# Refining a minibinder against the Uup C-terminal domain protein

The target is an ABC transporter Uup C-terminal domain-containing protein from unclassified Flavobacteriales.

Target sequence: MVLFIIHYQKEFKKIQHLEKENSKVKSDVKKLSFNEKYEFDNIEKELVDLENEKKKLEENLQKANVAINEIVQITKRLANVVEIIDNKELRWLELSEKQ

Starting binder: DIIIIIIETIEILQKIKKKLKKKLKKIPGVSPEAYEKYAKRVAKTVSQLDELAAFLGQIAPNLLSK

Structure prediction before any mutation:
């Protein structure tokens, strides 16, 4: 708990130091960089695609006559998709904080 | 053979659920609104993983029974 607070405060101080530099760098404390803005927009699109894949995997599990080997394969992919969604949502939150 | 594969799959689901809960505790300083939205999504995902694990767990006992 305390270590996370200390790391956050260190990042905040680093951001304030950069704020004193010339704004032509454009990576001011308050705004996303050009690359981060593209990443932010892409994450939302990627999340829609991943949610659609998740839906399809869930639908495939509900079909009649699904072999046990297919159930296992679909479940493993679904688990992986869930983890990717979670990672991208956390990244989305981080970038959203900088806006 | 098949039972072992099912058990391993359930373990994968439990591992991911554990990771999601751990990340929820470690979320960086975000607004209360962002935290609540993320927490609701994690809770929904955990529920879905629990349902899938329960489904697989019902298959394994049936195979052991005969």
């Amino acid at each position: 708990m305390v270590l996370f607070i200390i790391h956050y405060q260190k990042e905040f101080k680093k951001i304030q130091h950069l704020e004193k530099e010339n704004s032509k760098v454009k990576s001011d404390v308050k705004k996303l960089s050009f690359n981060e803005k593209y990443e932010f927009d892409n994450i939302e699109k990627e999340l829609v695609d991943l949610e659609n894949e998740k839906k399809k995997l869930e639908e495939n599990l509900q079909k009649a006559n699904v072999a046990i080997n297919e159930i296992v394969q679909i479940t493993k992919r679904l688990a992986n998709v869930v983890e990717i969604i979670d990672n991208k949502e956390l990244r989305w939150l981080e970038l959203s904080e900088k806006q | 053979d098949i039972i072992i594969i099912i058990i391993e799959t359930i373990e994968i689901l439990q591992k991911i659920k554990k990771k999601l809960k751990k990340k929820l505790k470690k979320i960086p300083g975000v607004s209360p609104e962002a935290y609540e939205k993320y927490a609701k999504r994690v809770a929904k995902t955990v529920s879905q993983l629990d349902e899938l694990a329960a489904f697989l767990g019902q298959i394994a006992p049936n195979l052991l029974s005969k």

Every structure and binding outcome here is a prediction, with no experimental measurement behind it.

1. In the binder's first helix, Leu20 rests against the target's Asp86. In its second, Tyr38 hydrogen-bonds to that aspartate and lies against the target's Leu90 and Leu93. Does Leu20His/Tyr38Val push predicted affinity up or down? Far down. The candidate cannot be placed reliably on the target. Valine lacks tyrosine's reach and hydroxyl, and histidine is more polar than leucine, so either replacement could be responsible. The starting binder remains the template, the best design so far, on which each candidate is built.

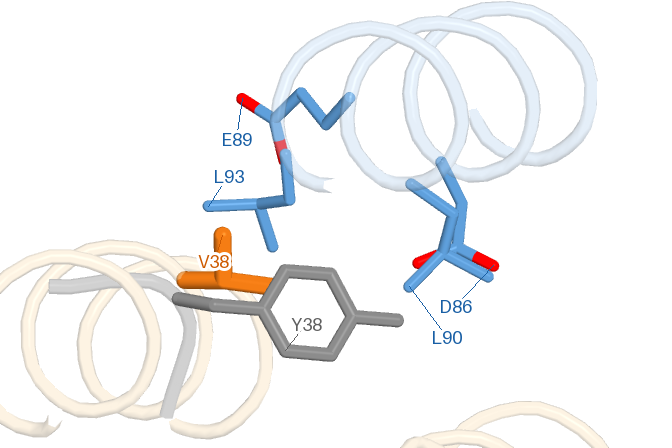
Tyr38Val, overlaid on the earlier pose near the target's Asp86, Glu89, Leu90 and Leu93, with the old side chain gray, the new one orange and target residues blue. Dashes in these pictures mark polar contacts in a single prediction; the discussion ignores those that don't recur across predictions.

2. Were the binder to carry just Leu20Asn, changing the leucine that meets the target's Asp86, how would it fare? Likely worse than the template. Asparagine only grazes Asp86, and the binder's Tyr38 no longer nestles against that residue, although the second helix picks up contacts elsewhere. Despite the acidic neighbor, position 20 seems to need nonpolar bulk.

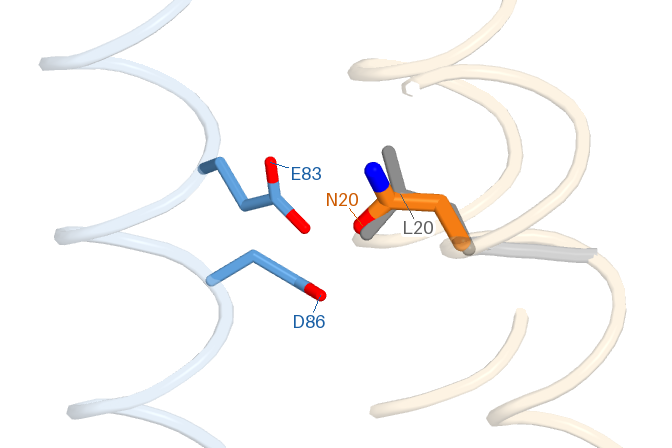
Leu20Asn beside the target's Glu83 and Asp86, with the old binder overlaid on the new pose.

3. Ala34, in the binder's second helix, just brushes the target's Leu93. Would the binder bind better or worse after Ala34Asn? Better, by prediction. Asparagine settles against Leu93 and hydrogen-bonds to the target's Glu97, probably because its amide reaches a partner that a methyl group cannot. This candidate becomes the template.

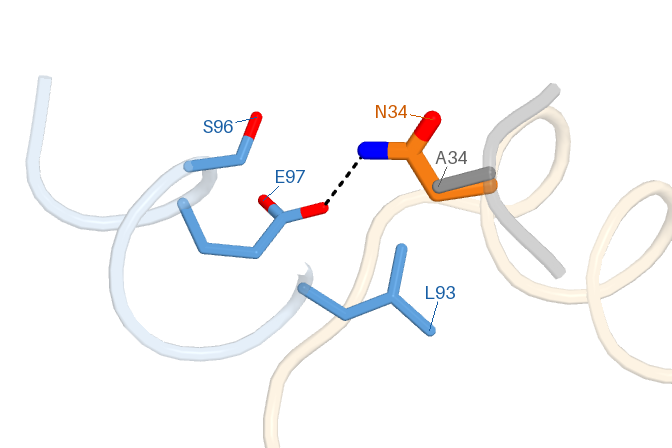
Ala34Asn with the target's Leu93, Ser96 and Glu97.

4. The binder's Lys19, in the first helix, forms a salt bridge with the target's Glu83, while its Leu56, in the second, touches the target's Thr75. Does Lys19Pro/Leu56Asn cost anything in binding? Yes, predicted binding weakens. Neither new residue keeps a lasting contact, and the binder shifts, drawing Phe55 off the target's Ile71 and Ile59 off its Ile68. Proline tends to disrupt helices and asparagine is a poor substitute for a hydrophobic side chain, so both are suspects.

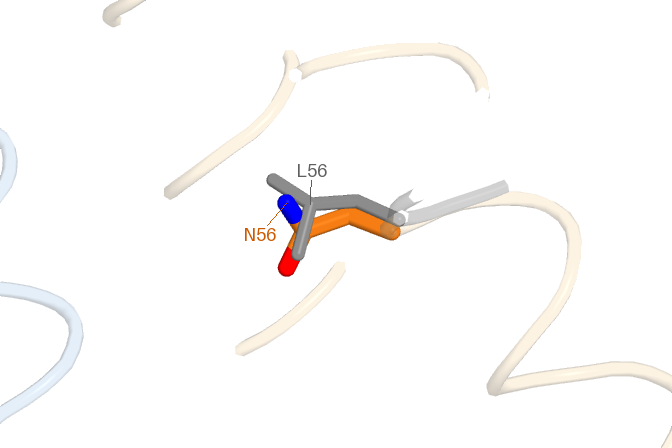
Leu56Asn, with the old binder overlaid on the new pose and no target residue close enough to draw.

5. Late in the binder's second helix, Ile59 leans on the target's Ile68 and Ile71. Where does Ile59Met stand relative to the template? Ahead, in predicted binding. Methionine keeps only Ile71, and the binder's Phe55 leaves that residue. The pose shifts, however, bringing the binder's Ile5 and Thr9 onto Ile71 and its Glu8 onto the target's Val72. A flexible, unbranched side chain may let the first helix seat more closely. Met59 is carried forward.

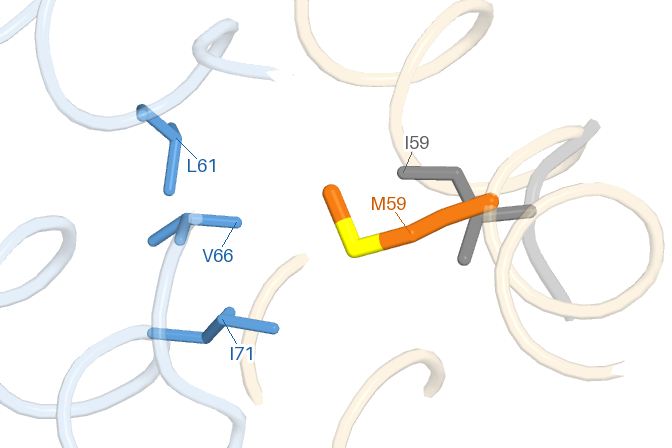
Ile59Met near the target's Leu61, Val66 and Ile71, with the old binder overlaid on the new pose.

6. The binder's Leu20 now touches the target's Val82 as well as Asp86, and its Met59 touches Ile71. Is Leu20Gln/Met59Phe a help, a hindrance or neither? A large hindrance, as modelled. Glutamine keeps Asp86 but loses Val82. Phenylalanine reaches the target's Ile68 and Ile71, yet the pose moves and the first-helix contacts that arrived with methionine disappear. Added polarity at 20 and a rigid ring at 59 could each contribute.

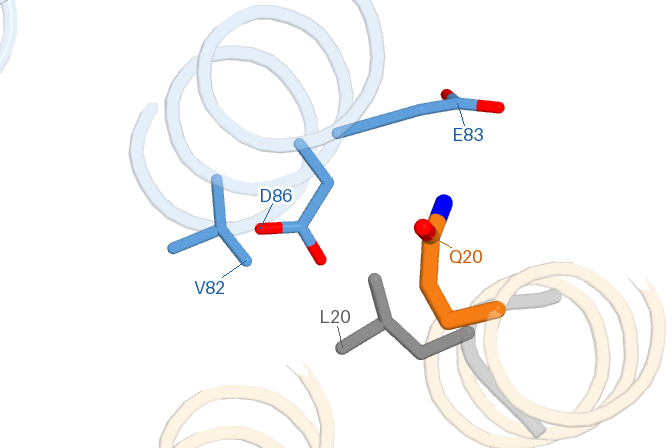
Leu20Gln with the target's Val82, Glu83 and Asp86.

7. In the binder's first helix, Ile12 meets the target's Thr75 and Lys76. In the second, Tyr38 hydrogen-bonds to the target's Asp86 amid Glu89, Leu90 and Leu93, and Phe55 lies against its Gln62. Which way does Ile12Asn/Tyr38Ile/Phe55His move predicted affinity? Sharply down. No dependable binding arrangement emerges. The blame cannot be divided, although this echoes the earlier candidate that exchanged Tyr38 for a shorter side chain unable to hydrogen-bond.

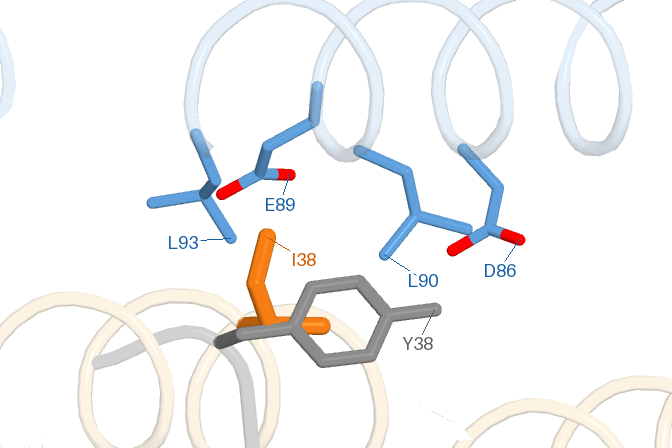
Tyr38Ile overlaid on the earlier pose, with the target's Asp86, Glu89, Leu90 and Leu93.

8. Ile2, at the start of the binder's first helix, touches the target's Ile68, while Leu20 spans its Val82 and Asp86. How would a binder carrying Ile2Phe/Leu20Lys fare? Likely far worse than the template. Phenylalanine retains Ile68, and lysine forms salt bridges with the target's Asp86 and Glu89. But Val82 is lost, and the first helix gives up contacts with the target's Ile71 and Val72. Phe2 may share the blame, but charge pairing seems a poor trade for leucine's nonpolar fit.

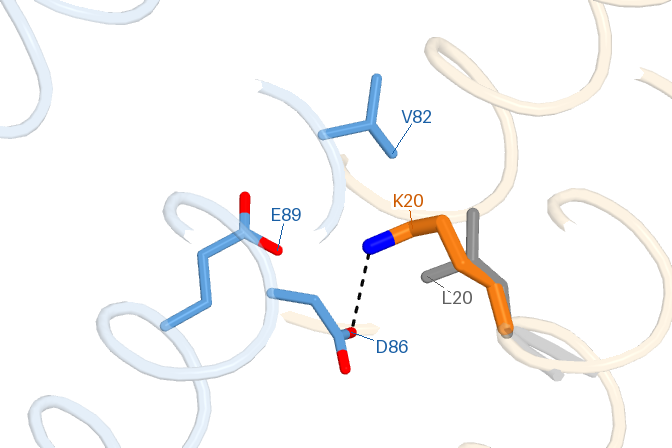
Leu20Lys with the target's Val82, Asp86 and Glu89.

9. The binder's Thr9 sits in the first helix against the target's Ile71, Val72 and Thr75, and its loop residue Gly29 skims the target's Glu97. Is binding better or worse after Thr9Ala/Gly29His? Better, the prediction says. Alanine keeps only Thr75 and histidine still hardly reaches Glu97, so the contacts do not explain the gain. Alanine's preference for helices may help, but neither replacement is tested alone. Both enter the template.

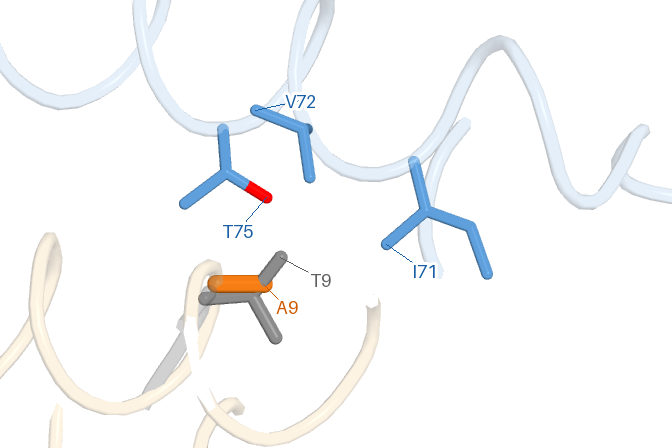
Thr9Ala with the target's Ile71, Val72 and Thr75.

10. Ile5, in the binder's first helix, contacts the target's Ile68 and Ile71, and Leu56, in the second, now contacts its Leu61. Is there a cost to Ile5Asp/Leu56Phe? No, predicted binding holds about steady. Aspartate lies against the target's Val72 instead, while phenylalanine keeps Leu61 and adds Ile71. The binder's Leu52 also reaches Leu61. Either both replacements are tolerated or their effects cancel. The template stays as it is.

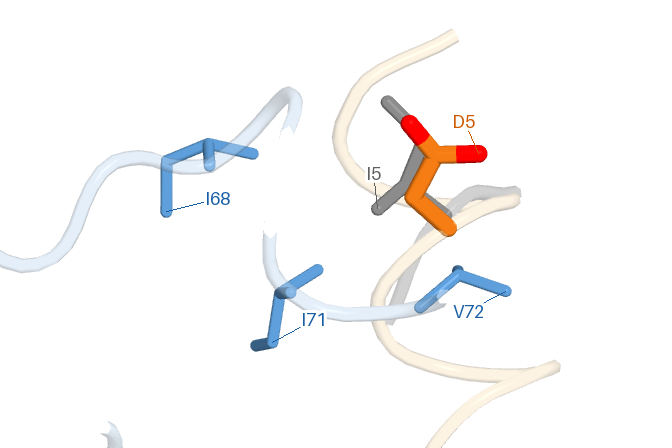
Ile5Asp near the target's Ile68, Ile71 and Val72.

11. Lys40, in the binder's second helix, has no persistent partner on the target. Where does Lys40Arg stand? Level with the template in computed binding. Arginine finds no partner either, and exchanging positive side chains away from the interface presumably changes little. Lys40 stays.

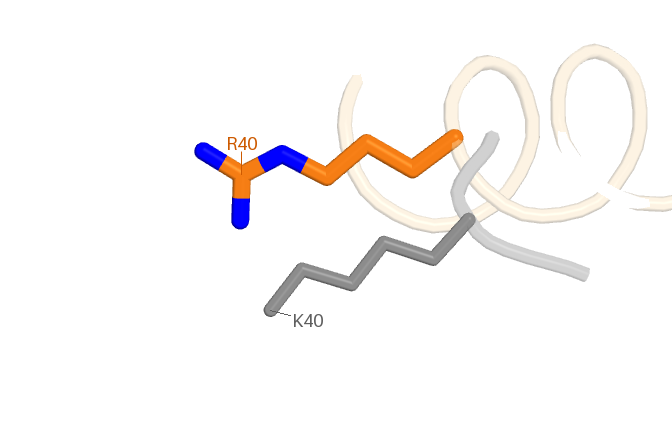
Lys40Arg, with no target residue near enough to draw.

12. The binder's Leu56 rests on the target's Leu61. What is the verdict on Leu56Phe alone: help or hindrance? Neither, really, in the prediction. The ring again adds the target's Ile71, and the binder's Leu52 again gains Leu61, with no clear benefit. Leucine apparently supplies enough hydrophobic surface already and is kept. This also suggests that Ile5Asp was roughly neutral in the earlier pair.

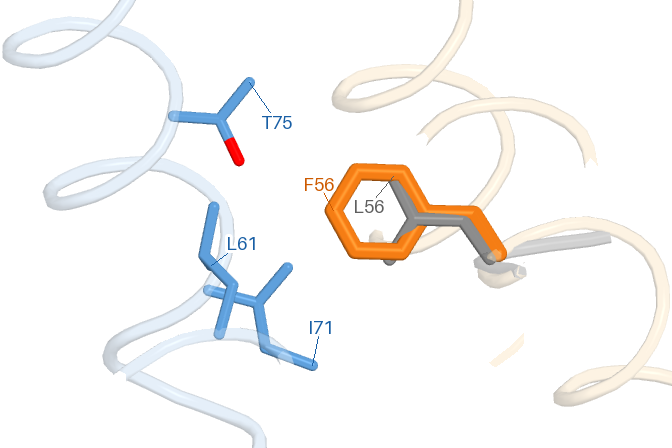
Leu56Phe with the target's Leu61, Ile71 and Thr75, the old binder overlaid on the new pose.

13. Midway along the binder's second helix, Gln48 hydrogen-bonds to the target's Lys54. Does Gln48Glu raise or lower predicted affinity? Neither, it seems. Glutamate makes a salt bridge with Lys54 but also sits close to the target's negatively charged Glu58. Attraction and repulsion may cancel, and the template keeps glutamine.

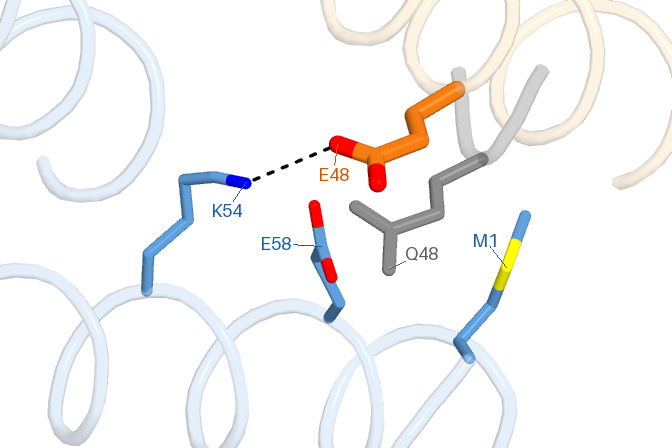
Gln48Glu with the target's Met1, Lys54 and Glu58.

14. The binder's Ile5 touches the target's Ile68 and Ile71, and its Gln48 bonds to Lys54. Were it to carry Ile5Leu/Gln48Glu, how would it do? Likely on par with the template. Glutamate meets the same mixed charges, and leucine moves to the target's Val72, as aspartate did. Position 5 looks permissive, given that such different side chains fare alike. Neither replacement is kept.

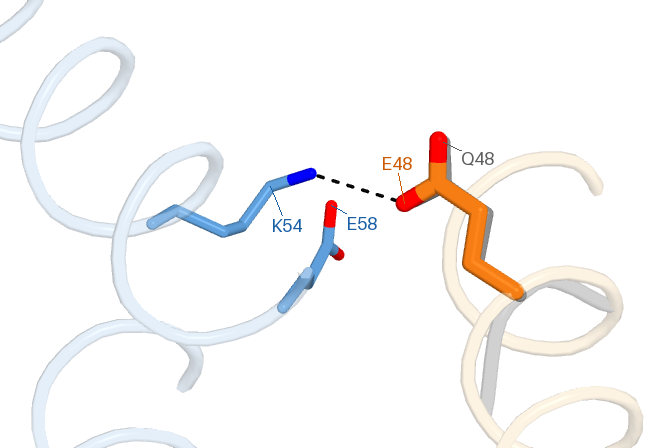
Gln48Glu, from the Ile5Leu/Gln48Glu candidate, with the target's Lys54 and Glu58.

15. Phe55, in the binder's second helix, lies against the target's Gln62. Would Phe55Leu bind better or worse? Neither; it is expected to be similar. Leucine maintains the Gln62 contact, though the binder's Met59 slips off the target's Ile71. An aromatic ring seems unnecessary here, but the template is unchanged.

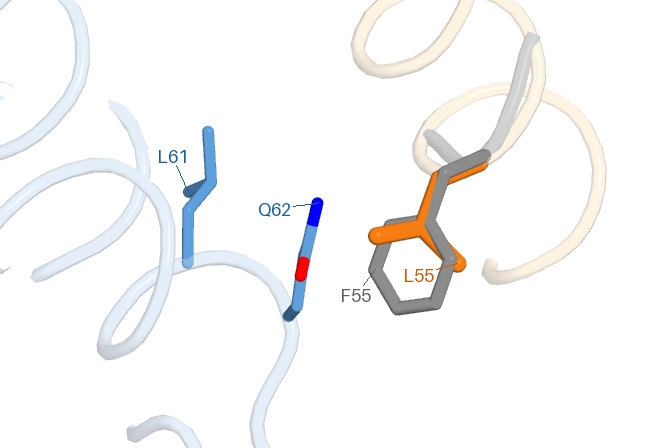
Phe55Leu with the target's Leu61 and Gln62.

16. The binder's Lys19 pairs its charge with the target's Glu83. Does Lys19Met cost any binding? No appreciable cost is predicted. Methionine lies along Glu83 without a salt bridge, and the binder's Thr45 gains contact with the target's Val82. The charge thus looks dispensable, which suggests that Lys19Pro/Leu56Asn suffered from the proline itself or from the change at 56. Lys19 remains.

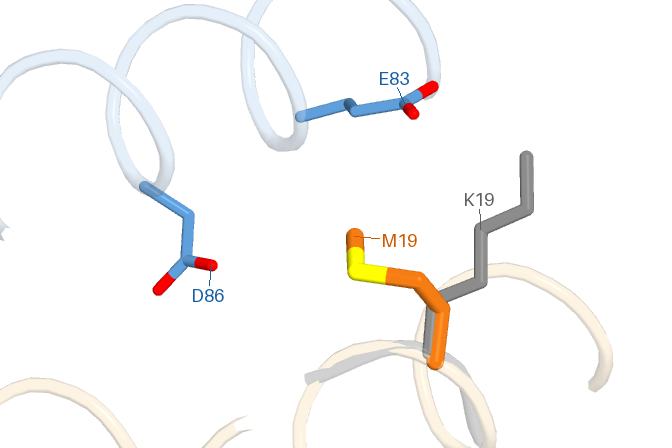
Lys19Met near the target's Glu83 and Asp86, with the old binder overlaid on the new pose.

17. Leu13, in the middle of the binder's first helix, presses against the target's Thr75. Where does Leu13Ala rank? Far behind the template in predicted binding. Alanine no longer holds on to the target, and the binder's Ile12 also loses Thr75. Nearby contacts rearrange, and a new salt bridge from the binder's Glu8 to the target's Lys76 does not compensate. Removing leucine's bulk probably leaves a gap that unsettles this stretch of helix. The candidate is dropped.

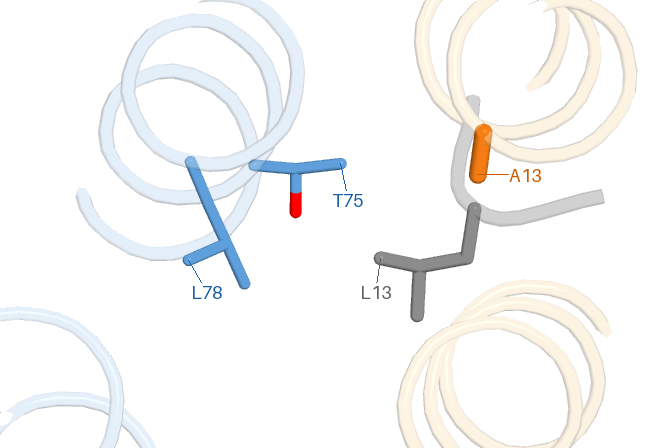
Leu13Ala with the target's Thr75 and Leu78.

18. Lys23, in the binder's first helix, forms a salt bridge with the target's Asp86, hydrogen-bonds to Asn87 and touches Leu90. The binder's Pro28, in the loop, and Lys37, in the second helix, make no lasting contact. Does Lys23Arg/Pro28Thr/Lys37Arg help or hinder? It helps, as computed. Arg23 keeps Asp86 and Asn87 and adds a salt bridge to the target's Glu83, though both it and the binder's Ile27 lose Leu90. Arg37 lies against the target's Trp92, Thr28 stays unengaged, and the binder's Asn34 gains a hydrogen bond to the target's Ser96. Arginine's broad, flat tip suits both neighboring acids and aromatic rings, which may explain the gain, but no replacement can be credited individually. All three are kept.

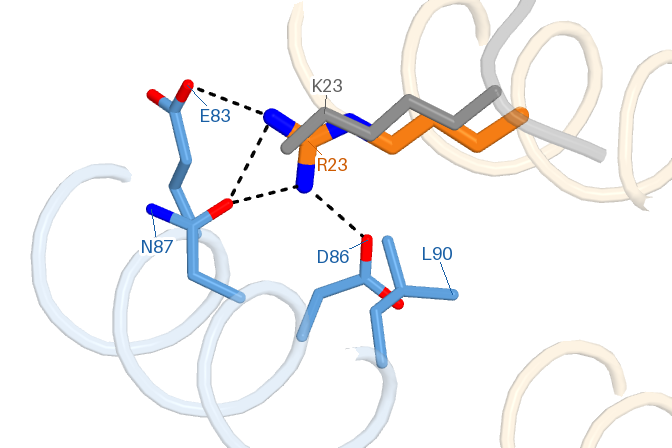
Lys23Arg with the target's Glu83, Asp86, Asn87 and Leu90.

That last candidate is the best overall. It carries Thr9Ala/Lys23Arg/Pro28Thr/Gly29His/Ala34Asn/Lys37Arg/Ile59Met, has a confidently modelled interface, and is predicted to bind far better than the starting design.

Final binder: DIIIIIIEAIEILQKIKKKLKKRLKKITHVSPENYERYAKRVAKTVSQLDELAAFLGQMAPNLLSK

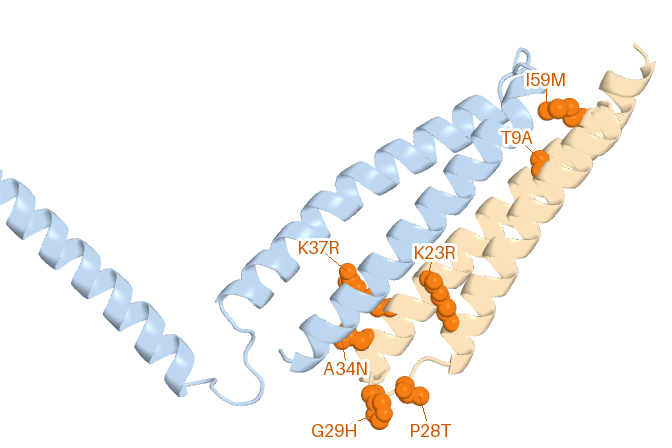
The final complex, with the target pale blue, the binder pale orange and side chains that differ from the start shown as orange spheres.

The predictions favor a binder with substantial nonpolar side chains along its first helix: Leu13 against the target's Thr75, and Leu20 by its Val82 and Asp86. In the second helix, they favor flexible methionine at 59 against the target's Ile71, and asparagine at 34 to hydrogen-bond with its Ser96 and Glu97. The binder's Tyr38 looks worth preserving for its bond to Asp86 and its fit against the target's leucines, though it was never replaced alone.

The target's acidic surface is met by the binder's Arg23, at Glu83 and Asp86, and by its unaltered Arg41, at Glu51 and Glu89, while Arg37 covers the target's Trp92. Arg23 and Arg37, like Ala9, are supported only as parts of combined replacements. Binder positions 5, 19, 40, 48, 55 and 56 each tolerate some change with little predicted effect.

The predictions argue against shrinking Leu13 or making position 20 polar, even to gain salt bridges. Less certainly, they discourage shortening Tyr38, putting proline within the first helix or placing asparagine at 56. Extra contacts alone do not promise better predicted binding, especially when a new charge lands beside a like one.